The surface that the minibinder covers on its target, a DUF3168 domain-containing protein from Xenorhabdus, runs from a helix near the N-terminus across a short strand and its flanking loops. It is largely nonpolar, rich in phenylalanine and proline, with a few charged side chains.

Target sequence: MTDGDLFTLLVPVLPGRVFPYLIPQTERKTAAPWCVFSTYSIYTDVLSGQSVKMTRVQIDAYAPGLDDADRICGDAFSAIKTLQPFEVERENSYENDTGLYRATVEFKIYS

Starting binder sequence: NESPEEIILRYLKEGDDEGLKKLVDKYSMIEISDVAGKVFKENIDKEIMAGYLKVLKIVAERKLQ

Structure prediction before any mutation:
Amino acid sequence: MTDGDLFTLLVPVLPGRVFPYLIPQTERKTAAPWCVFSTYSIYTDVLSGQSVKMTRVQIDAYAPGLDDADRICGDAFSAIKTLQPFEVERENSYENDTGLYRATVEFKIYS
Amino acid sequence: NESPEEIILRYLKEGDDEGLKKLVDKYSMIEISDVAGKVFKENIDKEIMAGYLKVLKIVAERKLQ
């Protein structure tokens, strides 16, 4: 599973507003709502000499309203369920600098 | 002759790395994203998706420099 594969699954949630890792600061004012994702992979060797890849994924949805941010985050998680996520965590927060709510989902997948 | 939308779509579909850098020089990420998003609402065009991902990488790399 690549960042491109994840992006392809997420695009229908917010077409043209899904971004890898970050959104340029100069564009945040006009971009909301938007969704960003980031990944972190760990490779673990097994006795056969093969590697097992585990990827931690974080998806953040930003919106002026809490209900919208939460809904977008839920839609994003629904869009990736085919990846068989586990150890799923959700958190909502408020970003004072931008005046936007942020809904976050984190999970792990094997690829 | 071409509208900005037509230019953006052509470059996303056909542009090499140098062409996509020129696209990012001329249009904002949000302008490019609006155009790409209209396509993605209807279907996931593989060529436009590939070009768009390269645009997003170019933008991210420039912000880190």
């Amino acid at each position: 599973m690549t960042d491109g594969d994840l992006f392809t699954l997420l695009v229908p949630v917010l077409p043209g507003r899904v971004f890898p890792y970050l959104i340029p600061q100069t564009e945040r004012k006009t971009a909301a709502p938007w969704c960003v994702f980031s990944t972190y992979s760990i490779y673990t060797d097994v006795l056969s000499g093969q590697s097992v890849k585990m990827t931690r994924v974080q998806i953040d949805a930003y919106a002026p309203g809490l209900d919208d941010a939460d809904r977008i985050c839920g839609d994003a998680f629904s869009a990736i369920k085919t990846l068989q996520p586990f150890e799923v965590e959700r958190e909502n927060s408020y970003e004072n600098d931008t005046g936007l709510y942020r809904a976050t989902v984190e999970f792990k997948i094997y690829s | 002759n071409e509208s900005p939308e037509e230019i953006i779509l052509r470059y996303l579909k056909e542009g090499d790395d140098e062409g996509l850098k020129k696209l990012v020089d001329k249009y904002s990420m949000i302008e490019i994203s609006d155009v790409a998003g209209k396509v993605f609402k209807e279907n996931i065009d593989k060529e436009i998706m590939a070009g768009y991902l390269k645009v997003l990488k170019i933008v991210a790399e420039r912000k880190l420099q």

The starting binder engages through its third and fourth helices. From helix 3, Met29 meets target Phe19 and Pro24, Asp34 pairs with target Arg17, and Phe40 covers target Val11. From helix 4, Met49, Tyr52, Leu53 and Leu56 gather around target Phe7, while Lys63 reaches the loop after the strand. Structures and binding changes alike come from a computational prediction of each variant's interface, not from measurement.

## Candidate 1

G37Q/K63W is predicted to bind worse than the starting design. Binder Gly37 only grazes target Pro15 and Gly16, while Lys63 lies along target Leu22 and Pro24 and hydrogen-bonds to the Ile23 backbone. Both replacements add bulk and may crowd the interface, but the variant cannot be placed reliably.

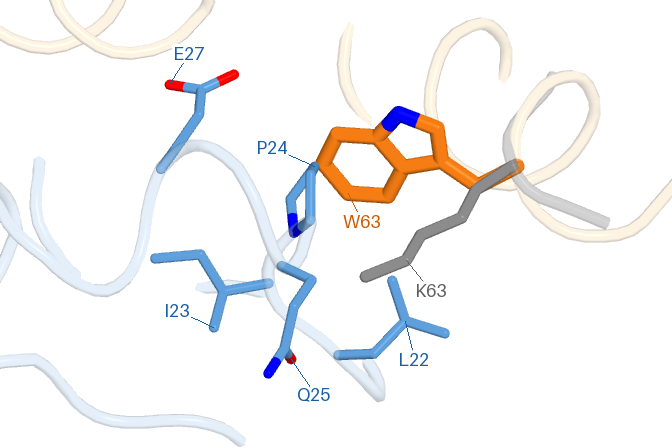
K63W overlaid on the earlier pose near target Leu22, Ile23 and Pro24, with the old side chain gray, the new one orange and target residues blue. These views use one predicted model apiece and draw its polar contacts as dashes; some don't hold up in repeat predictions, and the text doesn't count them.

## Candidate 2

D34E/Y52F/L53Y also ranks lower than the start. The mutations lengthen the acid that forms a salt bridge with target Arg17 and reshape two side chains touching target Phe7. With no dependable model of the new complex, a disturbance at either site is possible.

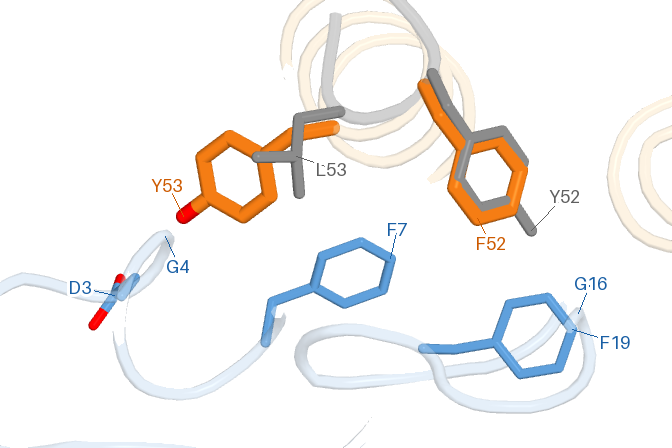
L53Y and Y52F with target Asp3, Gly4, Phe7 and Phe19.

## Candidate 3

With I30Q/K41E, predicted binding is far weaker. Binder Ile30 contacts target Arg17 and Glu27, with a backbone hydrogen bond to the latter, and Lys41 rests on target Pro15. Lost nonpolar surface or the charge reversal could be responsible, although the new contacts are too uncertain to say.

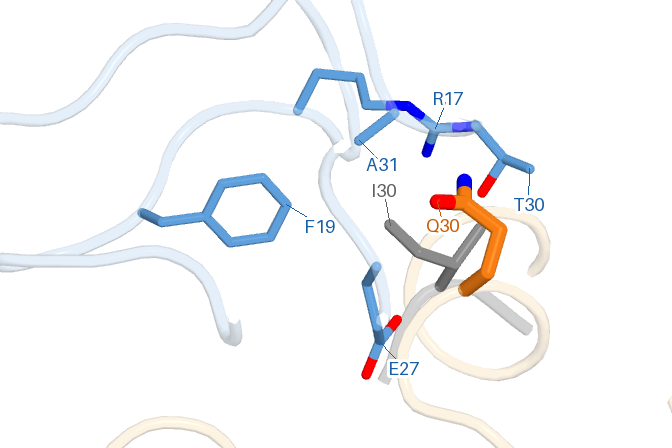
I30Q superimposed on the earlier pose, beside target Arg17, Phe19 and Glu27.

## Candidate 4

K57I/L64M comes out ahead in the prediction and becomes the best design so far. Neither of these helix 4 positions previously holds a consistent contact. Now Ile57 sits against target Pro20, and Met64 brushes target Leu22. A branched hydrocarbon suits the nonpolar proline ring, so extended hydrophobic coverage is a plausible explanation, though the two mutations are not tested apart. Both are carried forward.

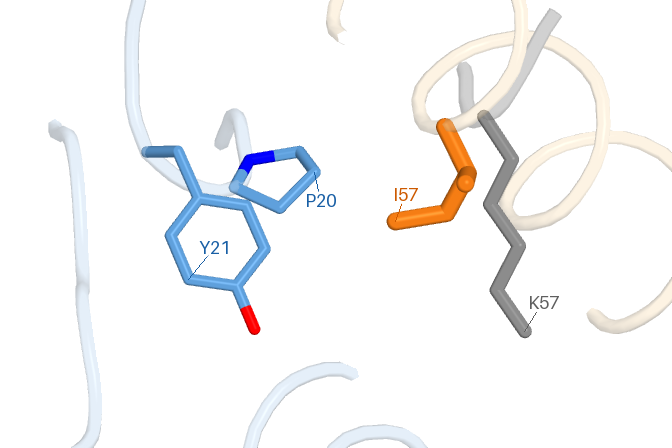
K57I with target Pro20 and Tyr21.

## Candidate 5

M29H/L56V/V59I is expected to be a much weaker binder than the best design so far. In that design, Met29 spans target Phe19, Ile23, Pro24 and Glu27, Leu56 meets target Phe7, Phe19 and Pro20, and Val59 touches target Pro24. No trustworthy arrangement emerges for the variant. Polar histidine may suit the mostly nonpolar patch poorly, but its effect is not isolated.

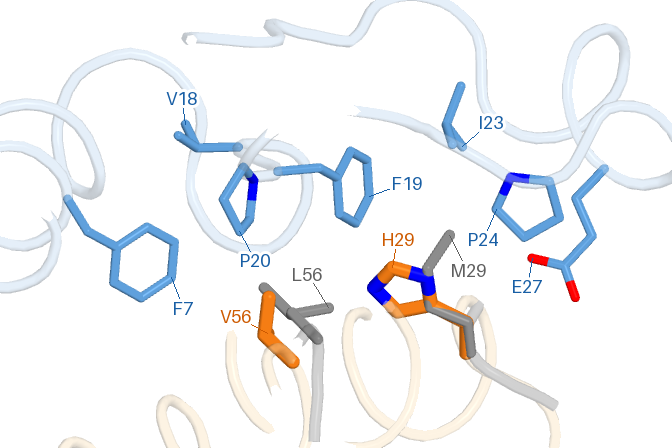
M29H and L56V among target Phe7, Phe19, Pro20 and Pro24.

## Candidate 6

L56F/K63E/M64L ranks lower. Binder Phe56 keeps target Phe19 and Pro20 but loses Phe7, and Leu64 gives up the light touch on target Leu22. Glu63 stays against target Leu22 and Pro24 and adds a hydrogen bond to the Gln25 backbone. Elsewhere, binder Phe40 gains target Phe7 while binder Met49 loses target Val11, suggesting that the helices settle differently, perhaps around the larger ring at 56.

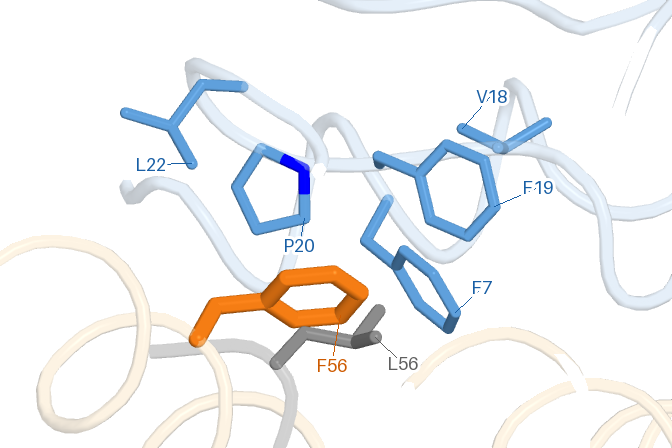
L56F beside target Phe7, Phe19 and Pro20.

## Candidate 7

F40Y/L56R/I57V falls far behind in the prediction. It adds a hydroxyl to the ring covering target Val11, puts a charge at the position facing target Phe7 and Phe19, and shortens the side chain on target Pro20. Burying arginine among nonpolar groups is generally costly, which is a possible cause, but the bound geometry is unresolved.

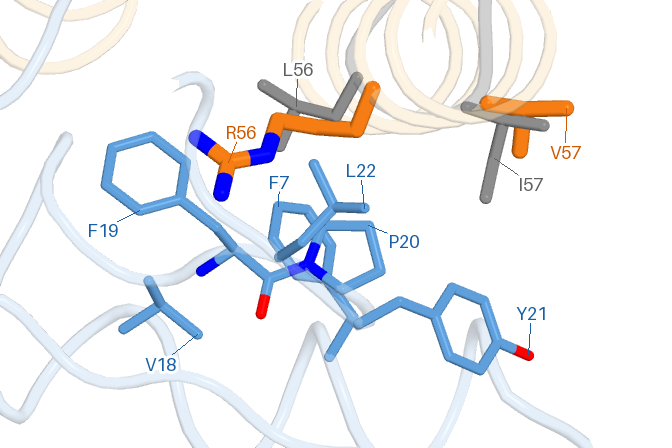
L56R and I57V laid onto the earlier pose, with target Phe7, Phe19 and Pro20.

## Candidate 8

For M29I/K41L/L56S, predicted binding is weaker. Binder Ile29 retains target Phe19 and Pro24 but not Ile23 or Glu27, and Leu41 touches target Pro15 as lysine does. Ser56 reaches only target Pro20, leaving both phenylalanines. Binder Ser33 gains hydrogen bonds to target Gly16 and Arg17 and a contact with Phe19, apparently too little to offset the lost packing.

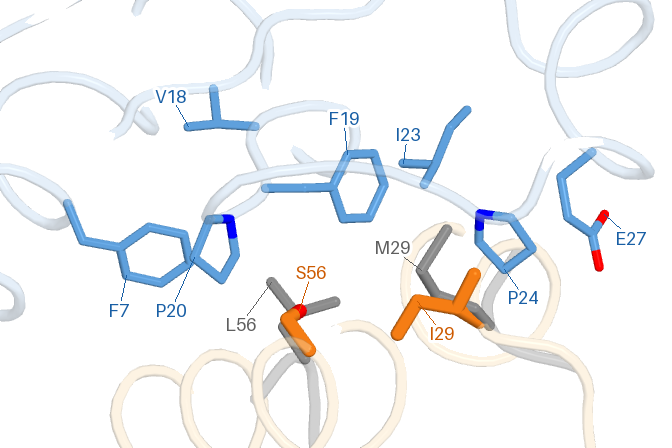
M29I and L56S with target Phe7, Phe19, Pro20 and Pro24.

## Candidate 9

M29R/L53R/L56Y is predicted to bind far worse. The original side chains together form a hydrophobic cover over target Phe7, Phe19 and Pro20. Two arginines and a bulky tyrosine probably match that surface badly in both polarity and shape, though the prediction offers no reliable contacts to confirm it.

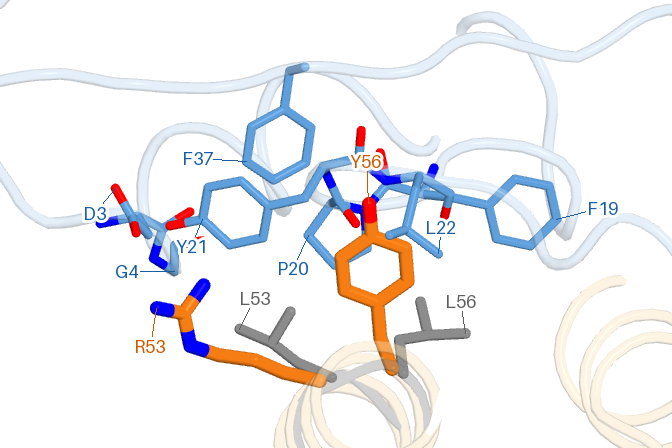
L53R and L56Y overlaid on the earlier pose, near target Asp3, Gly4, Phe19 and Pro20.

## Candidate 10

Y52L/K63M is expected to be a stronger binder, and both mutations join the best design so far. Binder Leu52 preserves the contact with target Phe7, while Met63 lies against target Ile23 as well as Leu22 and Pro24. Methionine offers much of lysine's reach without the charge, which may suit this nonpolar loop. Binder Ser33 also gains a hydrogen bond to the target Gly16 backbone, and Met49 reaches target Thr8, so the benefit may be spread across the interface.

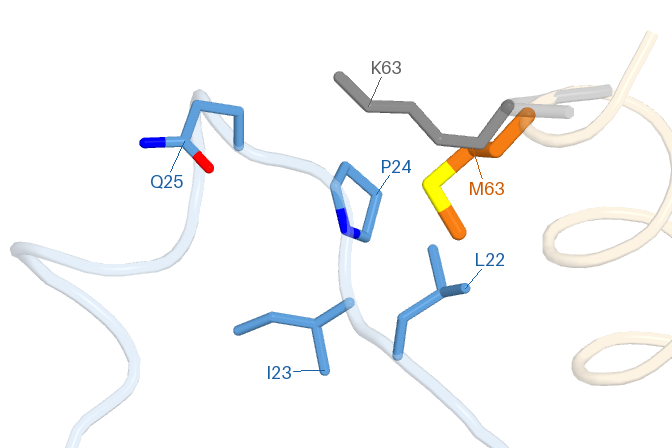
K63M alongside target Leu22, Ile23 and Pro24.

## Candidate 11

D34W/G37V ranks far lower. Tryptophan cannot maintain the salt bridge from binder Asp34 to target Arg17, and valine adds a branched side chain where helix 3 passes target Pro15 and Gly16. Either could unsettle this part of the interface, and the variant finds no well-defined position on the target.

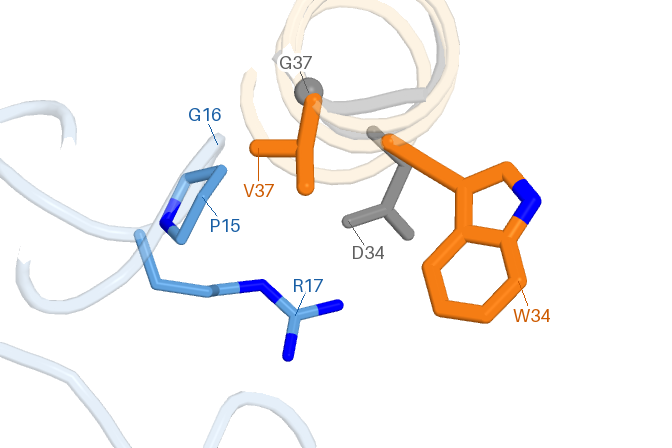
D34W and G37V superimposed on the earlier pose, with target Pro15, Gly16 and Arg17.

## Candidate 12

With M29I/L53F/L56V, predicted binding is stronger, and all three mutations pass into the best design so far. Where binder Leu53 touches only target Phe7, Phe53 extends along the target helix to Asp3 and Gly4 as well. Val56 keeps target Phe7, Phe19 and Pro20. Ile29 holds target Phe19 and Pro24 but releases Ile23, and binder Met49 loses target Thr8.

The broader ring at 53 may work well beside a smaller residue at 56. M29I and L56V each appear earlier in a lower-ranked candidate, a reminder that a combination's outcome does not judge each of its members.

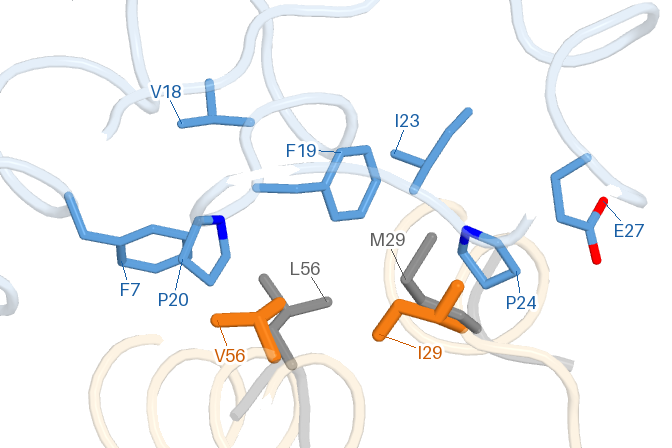
L56V and M29I among target Phe7, Phe19, Pro20 and Pro24.

## Candidate 13

S33N/G37L/V56L comes out far behind in the prediction. Binder Asn33 still touches target Gly16 but lacks serine's hydrogen bond to that backbone and its contact with Phe19. Leu37 meets target Pro15, which binder Lys41 loses, while Leu56 keeps valine's partners. Binder Ile30 also leaves target Phe19, so the larger side chains may be shifting helix 3 on the target.

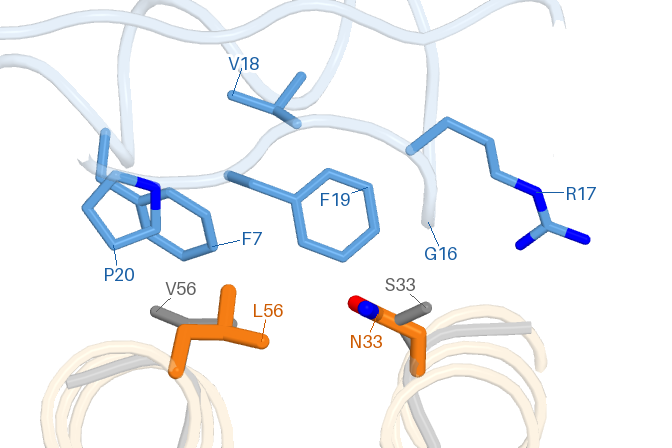
V56L and S33N with target Phe7, Gly16, Phe19 and Pro20.

## Candidate 14

F53H/I57L is predicted to bind worse. Binder His53 keeps target Gly4 and Phe7 but no longer reaches Asp3, and Leu57 only skims target Pro20. A smaller, more polar ring and a differently branched chain both seem to loosen the fit of helix 4, despite a new contact between binder Ile30 and target Arg17.

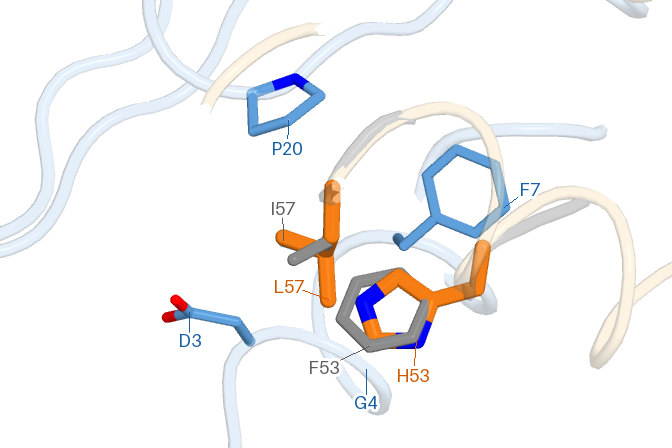
F53H and I57L near target Asp3, Gly4, Phe7 and Pro20.

## Candidate 15

I30M/I57V leaves predicted binding about the same and is not carried forward. The longer Met30 adds target Arg17 and Ile23 to the existing contacts with Phe19, Glu27 and Ala31, whereas the shorter Val57 loses its hold on target Pro20. A gain and a loss may cancel, or both may matter little.

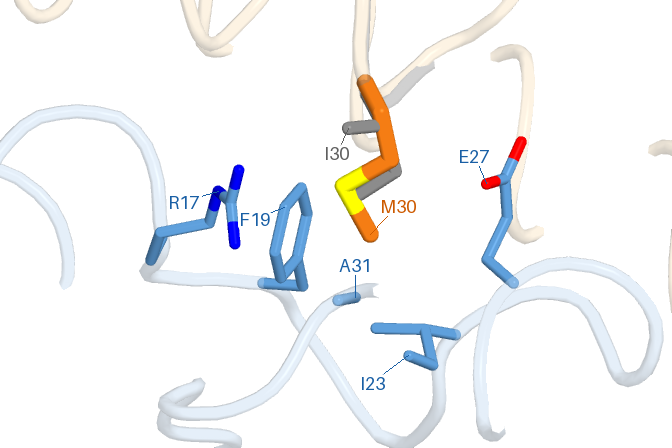
I30M with target Arg17, Phe19, Ile23, Glu27 and Ala31.

## Candidate 16

I29A/V56K is expected to be a much weaker binder. Ala29 retains target Pro24 but loses Phe19, as does binder Ser33. Lys56 keeps valine's partners and even hydrogen-bonds to the backbone of target Val18. That bond probably cannot repay the combined cost of placing a charge among aromatic rings and thinning the cover over Phe19.

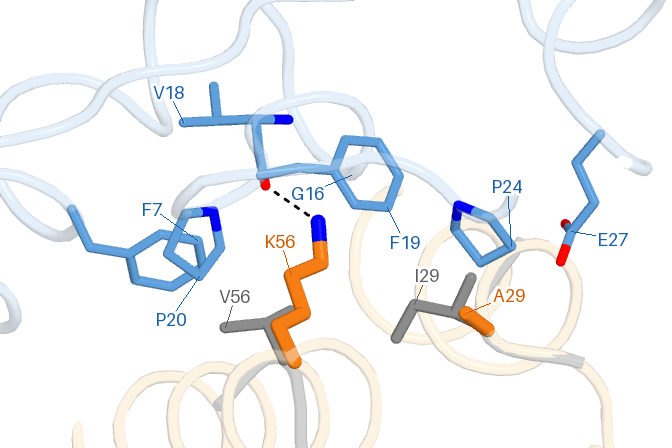
V56K and I29A beside target Phe7, Val18, Phe19 and Pro24.

## Candidate 17

Predicted binding is far weaker for S33N/F40E/M63K. It replaces the serine bonded to target Gly16 and introduces charges opposite target Val11 and the loop from Leu22 to Pro24, both nonpolar sites. These are plausible liabilities, but the variant's placement is too doubtful to distinguish among them.

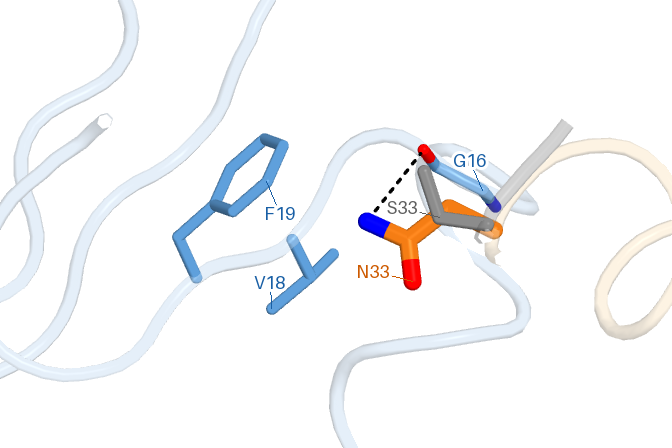
S33N with target Gly16, Val18 and Phe19.

## Candidate 18

I29N/V56T ranks far lower. Binder Ile29 and Val56 both contact target Phe19 and each meets a target proline. Their replacements are similar in size but polar, which points to lost hydrophobic character as the cause. This inference rests on chemistry, since no convincing complex is predicted.

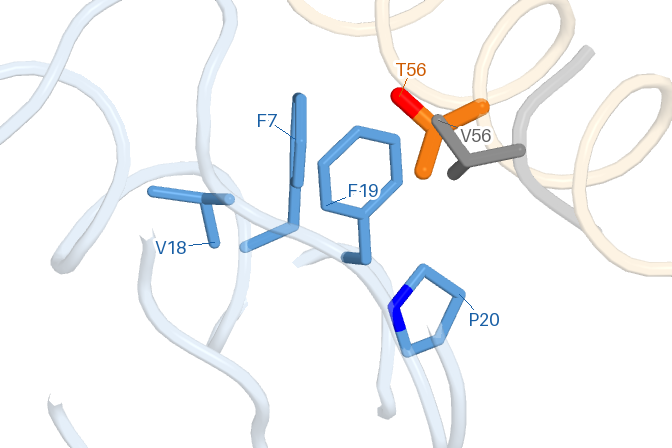
V56T near target Phe7, Phe19 and Pro20.

## Candidate 19

G37V/V56L is predicted to bind worse. Binder Val37 presses against target Pro15 and Gly16, and Leu56 keeps the same partners as valine. However, binder Ser33 loses its hydrogen bond to target Gly16, and both Ser33 and Ile30 lose target Phe19. This resembles candidate 13 even with serine retained, suggesting that bulk at 37 displaces helix 3, although V56L is common to both and may contribute.

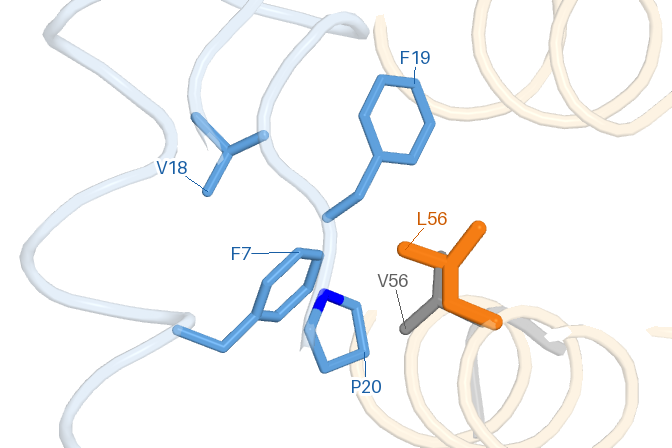
V56L with target Phe7, Val18, Phe19 and Pro20.

## The resulting design

Candidate 12 is the best design overall. It carries M29I/Y52L/L53F/L56V/K57I/K63M/L64M relative to the start and is predicted to bind far better, with a confidently modelled interface.

Final binder sequence: NESPEEIILRYLKEGDDEGLKKLVDKYSIIEISDVAGKVFKENIDKEIMAGLFKVVIIVAERMMQ

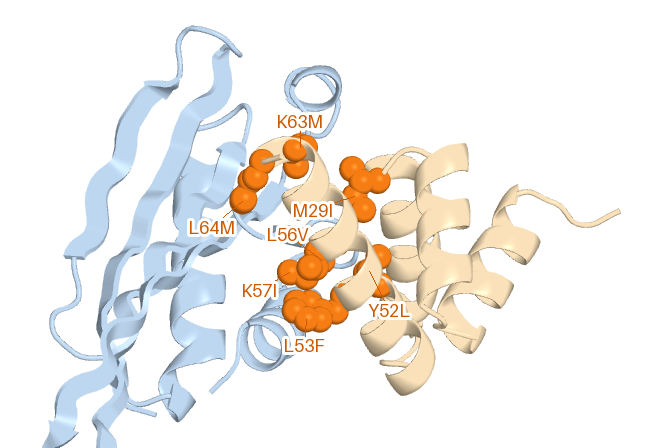
The whole final complex, with the target pale blue, the binder pale orange and side chains that differ from the start as orange spheres.

The predictions favor a continuous hydrophobic face on binder helix 4. Met49, Leu52 and Phe53 surround target Phe7, with the binder's ring extending to Asp3 and Gly4. A compact aliphatic residue at 56 bridges target Phe7, Phe19 and Pro20, and isoleucine at 57 reaches Pro20 more fully than leucine or valine. Methionines at 63 and 64 cover the target loop from Tyr21 to Pro24.

On helix 3, they favor nonpolar residues at 29 and 30 against target Phe19, with Phe40 on target Val11 and Lys41 on target Pro15. Beside the target's Gly16 loop, the preferred arrangement is a small hydrogen-bonding serine at 33, glycine at 37, and Asp34 paired with target Arg17.

Because every candidate combines mutations, these preferences are inferred from recurring patterns. The predictions disfavor polar or charged residues at binder positions 29 and 56, aromatic bulk at 56, and larger side chains at 33 and 37, and they do not reward extra hydrogen bonds gained at the expense of nonpolar packing around target Phe7 and Phe19.